# Point mutations in a minibinder against a CGNR zinc finger protein

The target was a zinc finger CGNR domain-containing protein from Actinomycetes.

Target sequence: MIDEEELLLGVLNTAPLNGGHPEEHLTGERGADLARTLGGTGSPEELEQLRRVRDALQSLIRGRTETLGALQQVMDEVHMVGTVTPGGLSWSLAAPDDVRLAAQVIQAWSAVSQRLPGRLRACANEECNLYLIDHTRPGTAKWCSMATCGNRMKARAHAARRRSRSR

Starting binder sequence: MAEPRMRLYSARYDEEKRLYRGIGLFTDEDGDVRVVRFRIPRMPEDPPFEDAGELERAALEFAREWLRRQ

All structures were predicted, and every statement about binding rests on computed assessment of those structures, not on measurement.

Trial 1. A11Y enlarged a residue in the binder's first strand that only grazed target S145. The model expected binding to fall relative to the starting design, which remained the reference. Y11 packed against S145 and binder R7 reached target P16, but binder R12 lost contact with target H135. The ring may have unsettled its neighbour more than it helped.

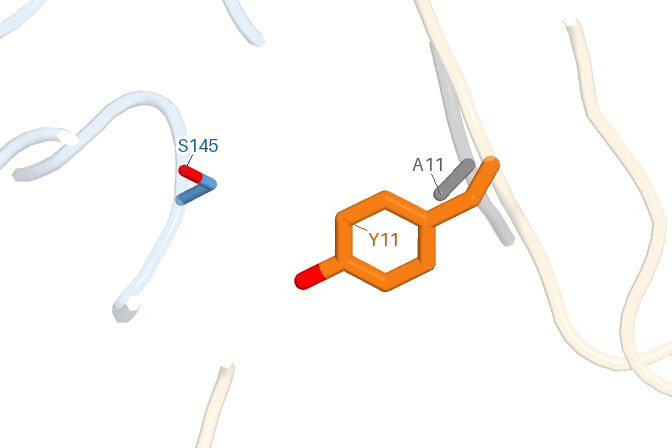
A11Y beside target S145, with the old side chain in gray, the new one in orange and the target in blue. Only one of the repeated predictions is pictured each time, with dashes for its possible hydrogen bonds; a bond that most other predictions lack is treated as absent in the text.

Trial 2. Y9H changed a first-strand tyrosine that packed against target N13, T14, H25 and L34, with hydrogen bonds to H25 and, through the backbone, N13. The variant looked like a far worse binder than the reference in the prediction. H9 kept the hydrogen bonds but packed only against N13. The larger, less polar ring therefore seemed to matter for the surface it covered.

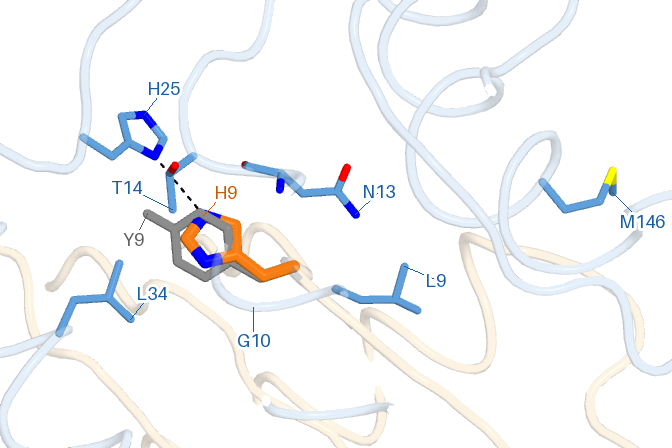
Y9H with target residues including N13, T14, H25 and L34.

Trial 3. R37L replaced an arginine in the binder's third strand that formed a salt bridge with target E6 and lay against T37. With this mutation, the binder was predicted to hold the target more firmly, and the variant became the reference. L37 gave up the salt bridge but packed against target I2 as well as T37. Binder R21 gained a salt bridge to target D3 and a hydrogen bond to the M1 backbone, while binder R7 met target P16. Leucine probably suited the nonpolar I2 and helped settle the target's N-terminus.

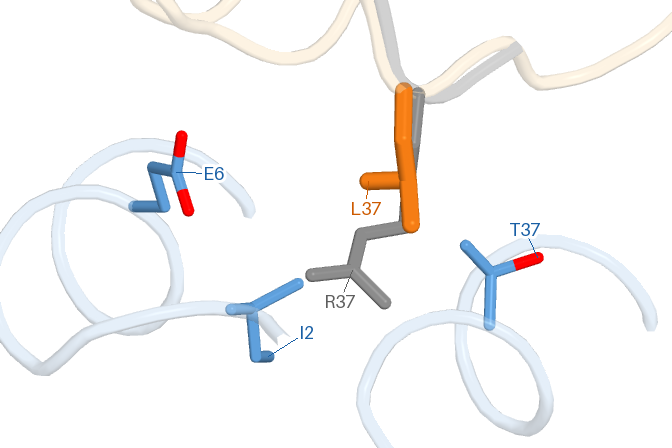
R37L with target I2, E6 and T37.

Trial 4. L37F put an aromatic ring in place of the leucine touching target I2 and T37. The prediction was that the binder would bind far worse, so leucine stayed. F37 touched the same residues, but binder L25 lost target R30 and binder V35 lost target D33. The bulkier ring may have propped the sheet away from the target helix.

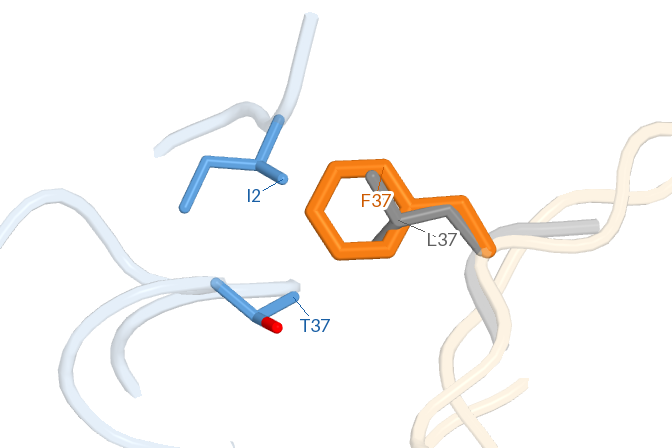
L37F with target I2 and T37.

Trial 5. V35P altered a third-strand valine resting on target D33, L34 and T37. The model expected binding to rise, and the variant, now R37L+V35P, became the reference. P35 kept the same partners. Elsewhere, binder Y9 gained target G10, binder L25 gained target H25, and binder I23 moved from target E6 to L38. Removing the branched valine may have let the sheet sit more snugly on the helices.

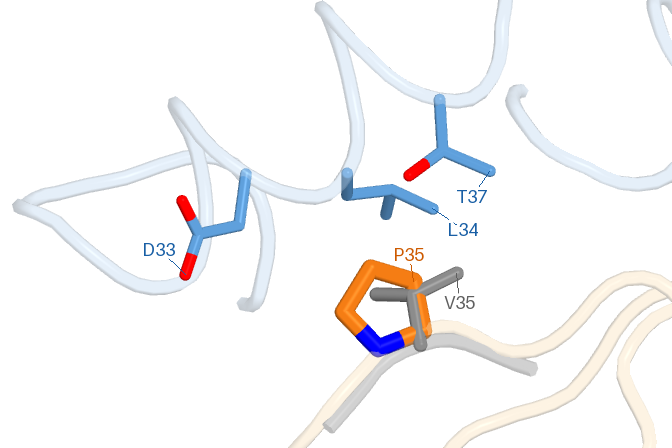
V35P with target D33, L34 and T37.

Trial 6. S10Y enlarged a first-strand serine that touched target L9. The modelled variant looked like neither a better nor a worse binder than the reference and was not kept. Y10 hydrogen-bonded to target E5 and H135 and packed against E5, E6, L9 and I133, while binder R7 lost target P16. The new contacts brought no net benefit, perhaps because burying polar groups carries a cost of its own.

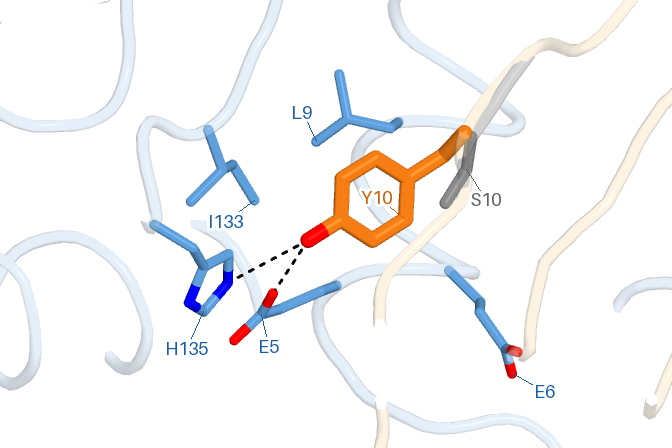
S10Y with target E5, E6, L9, I133 and H135.

Trial 7. V33E introduced a negative charge at a third-strand position that packed against target R30. The binder was predicted to hold the target about as firmly, leaving the reference unchanged. E33 added a salt bridge to R30, and binder I23 reached target L34, but binder Y9 and L25 lost target G10 and H25, respectively. The lost packing may have offset the charge pairing.

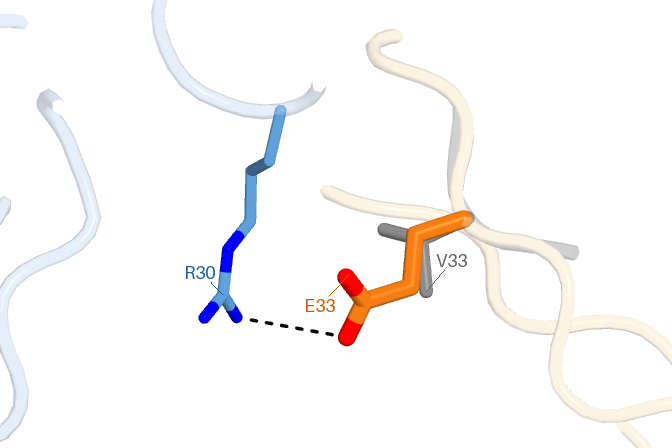
V33E with target R30.

Trial 8. L8A shortened a first-strand leucine that had no consistent contact with the target. The binder was expected to bind far worse, and the mutation was discarded. A8 had no consistent contact either, so the interface offered no direct explanation. Side chains alternate sides along a strand, and L8 may have supported the binder's core behind Y9.

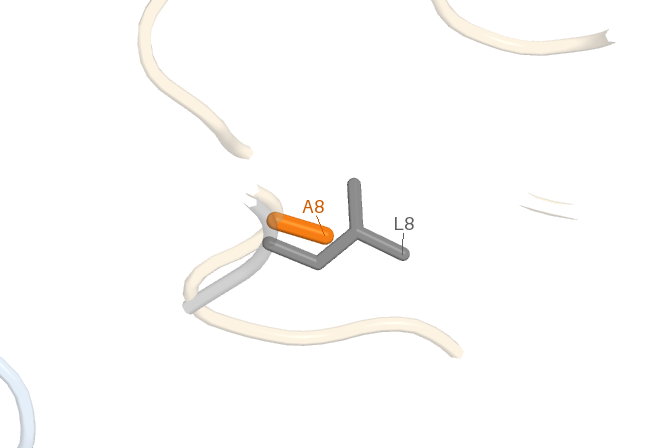
L8A, with no target residue near enough to be drawn.

Trial 9. A52G removed a methyl group on the binder's helix that touched target M146 and A147. The model expected binding to hold roughly steady, and alanine was retained. G52 lost that packing and merely brushed target N151, suggesting that this small contact contributed little.

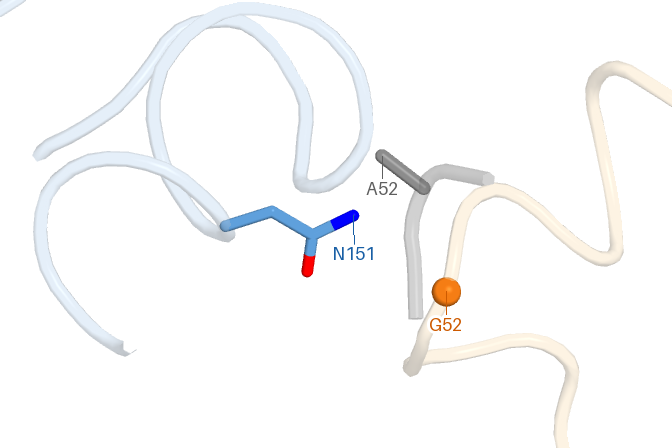
A52G near target N151, with the old binder superimposed on the new pose.

Trial 10. R12Y replaced a first-strand arginine that formed salt bridges with target D3 and E5 and lay against H135. In the model, the variant looked like a much poorer binder than the reference. Y12 hydrogen-bonded to D3 and packed against E5 and H135, while binder R7 and L25 lost target P16 and H25, respectively. A neutral ring apparently could not stand in for a positive charge at this acidic patch.

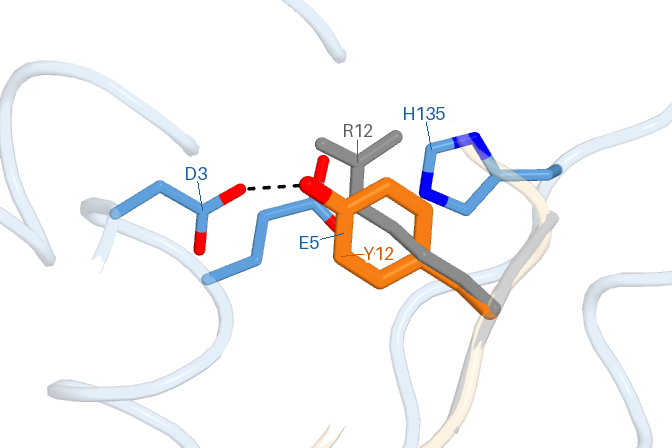
R12Y with target D3, E5 and H135.

Trial 11. E56Q removed the charge from a glutamate on the binder's helix that rested against target A147. The binder was predicted to hold the target about as firmly, and the reference stood. Q56 made only glancing contact with target M146. Neither the charge nor the packing against A147 seemed important.

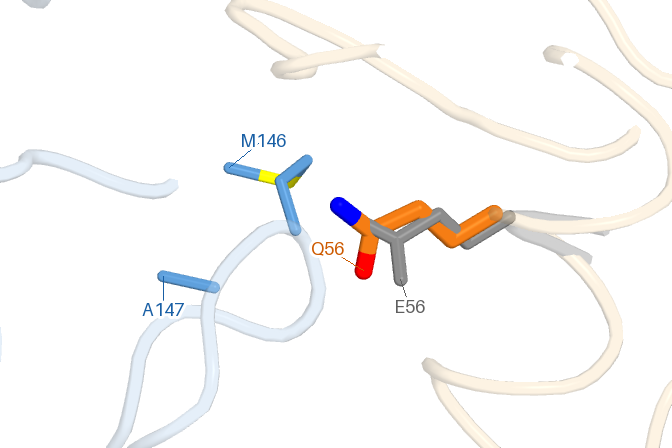
E56Q with target M146 and A147.

Trial 12. R21S shortened a second-strand arginine that packed against and formed salt bridges with target D3 and E6, and hydrogen-bonded to the M1 backbone. The prediction was that the binder would bind worse, so arginine stayed. S21 barely reached E6. Serine probably lacked both the length and the charge to engage the target's acidic N-terminus.

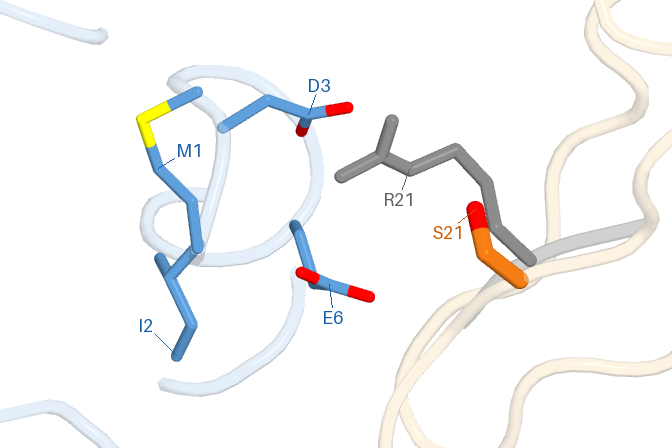
R21S with target M1, I2, D3 and E6.

Trial 13. D51E lengthened an acidic residue in a binder loop that only skimmed target K154. The model expected binding to stay about level, and the mutation was not adopted. E51 made no lasting contact with the target. Extra reach did not produce a salt bridge, perhaps because both side chains remained mobile in solvent.

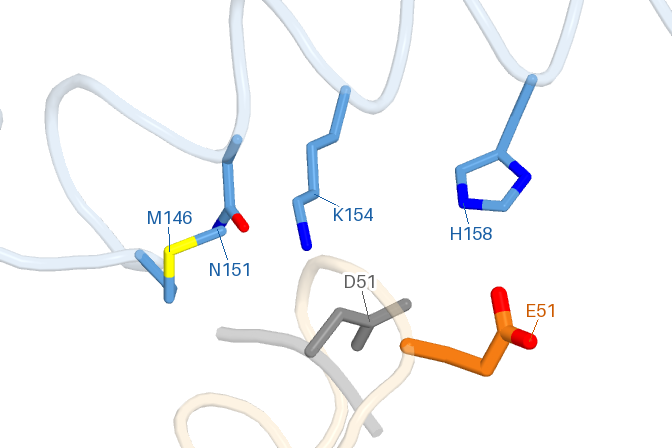
D51E near target M146, N151, K154 and H158.

Trial 14. P35A changed the binder proline that sat on target D33, L34 and T37. The predicted variant looked neither better nor worse as a binder than the reference, which kept proline. A35 retained that packing and formed a backbone hydrogen bond to D33. Since alanine served about as well, the advantage over valine probably came from a compact side chain, without requiring proline's ring.

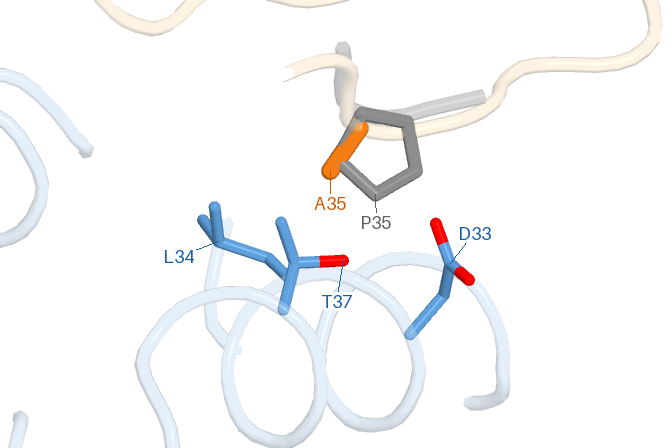
P35A with target D33, L34 and T37.

Trial 15. L55F enlarged a leucine on the binder's helix that had no persistent target contact. With this mutation, the binder was predicted to hold the target less firmly, and leucine was retained. F55 did not engage the target either. Interface contacts did not account for the decline, though the ring may have disturbed the binder's own packing.

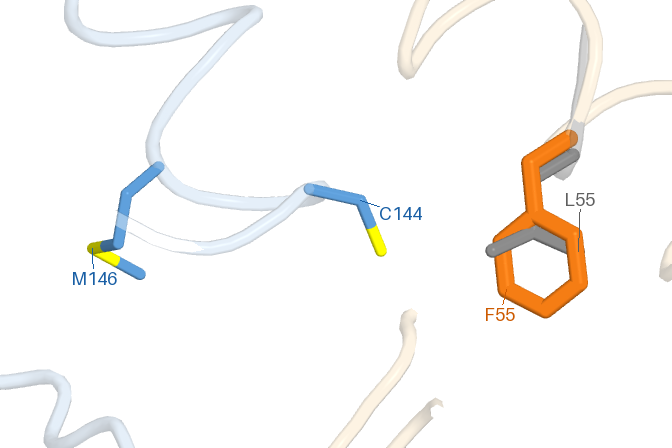
L55F near target C144 and M146.

Trial 16. R12E reversed the charge of the binder arginine that paired with target D3 and E5 and touched H135. The binder was expected to bind far worse, and the reference was kept. E12 still touched E5 but placed its negative charge close to both acids. Binder R21 lost its salt bridge to target E6, and binder R21 and R39 both lost hydrogen bonds to the target M1 backbone. Repulsion probably disturbed the N-terminus. Together with R12Y, this pointed to a need for positive charge here.

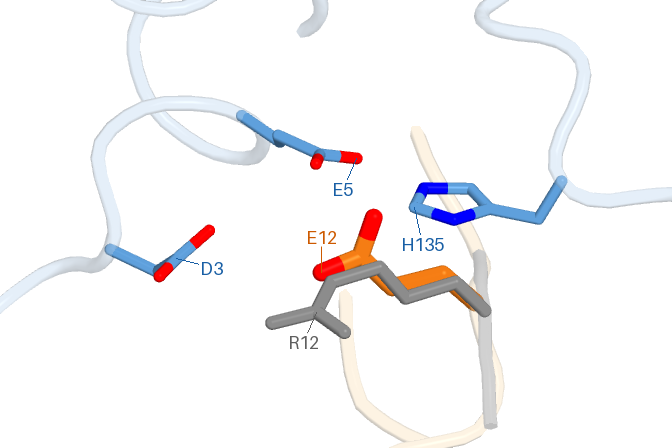
R12E with target D3, E5 and H135.

Trial 17. R7Q replaced a first-strand arginine that lay against target P16 and H25. The model expected binding to change little, and arginine stayed. Q7 only brushed the same residues, suggesting that this packing was dispensable.

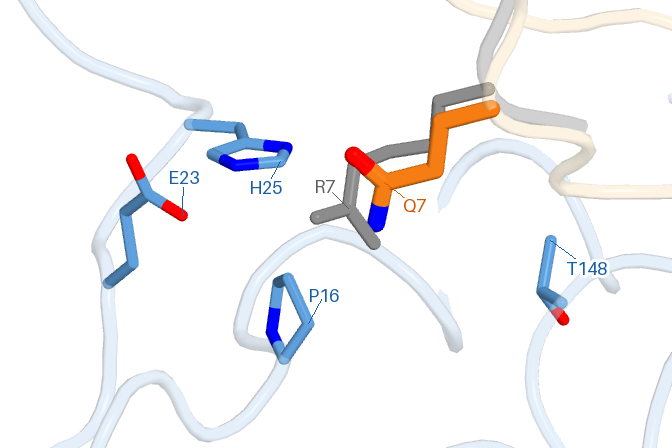
R7Q with target P16, E23, H25 and T148.

The best design was R37L+V35P. Its interface was modelled with confidence, and it was predicted to bind far better than the starting design.

Final binder sequence: MAEPRMRLYSARYDEEKRLYRGIGLFTDEDGDVRPVLFRIPRMPEDPPFEDAGELERAALEFAREWLRRQ

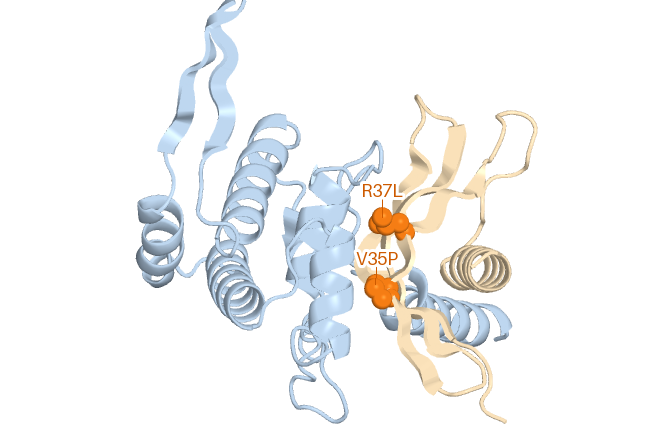
The final complex, with the target in pale blue, the binder in pale orange and the side chains changed from the start as orange spheres.

The predictions favored a binder whose sheet combined close packing with positive charge facing the target's acidic N-terminus. Binder position 9 did best with tyrosine, spanning target G10, N13, T14, H25 and L34. Arginine was preferred at binder position 12, facing target D3 and E5, and at position 21, facing D3 and E6. Binder position 37 favored a medium-sized aliphatic side chain, leucine, against target I2 and T37. Position 35 favored compact proline or alanine against target D33, L34 and T37.

On the binder, the predictions argued against histidine at 9, a neutral or acidic residue at 12, serine at 21, and aromatic rings at 11, 37 and 55. They also favored keeping L8, although it made no consistent target contact. The substitutions tried at binder positions 7, 10, 33, 51, 52 and 56 made little predicted difference, even when they added hydrogen bonds or a salt bridge.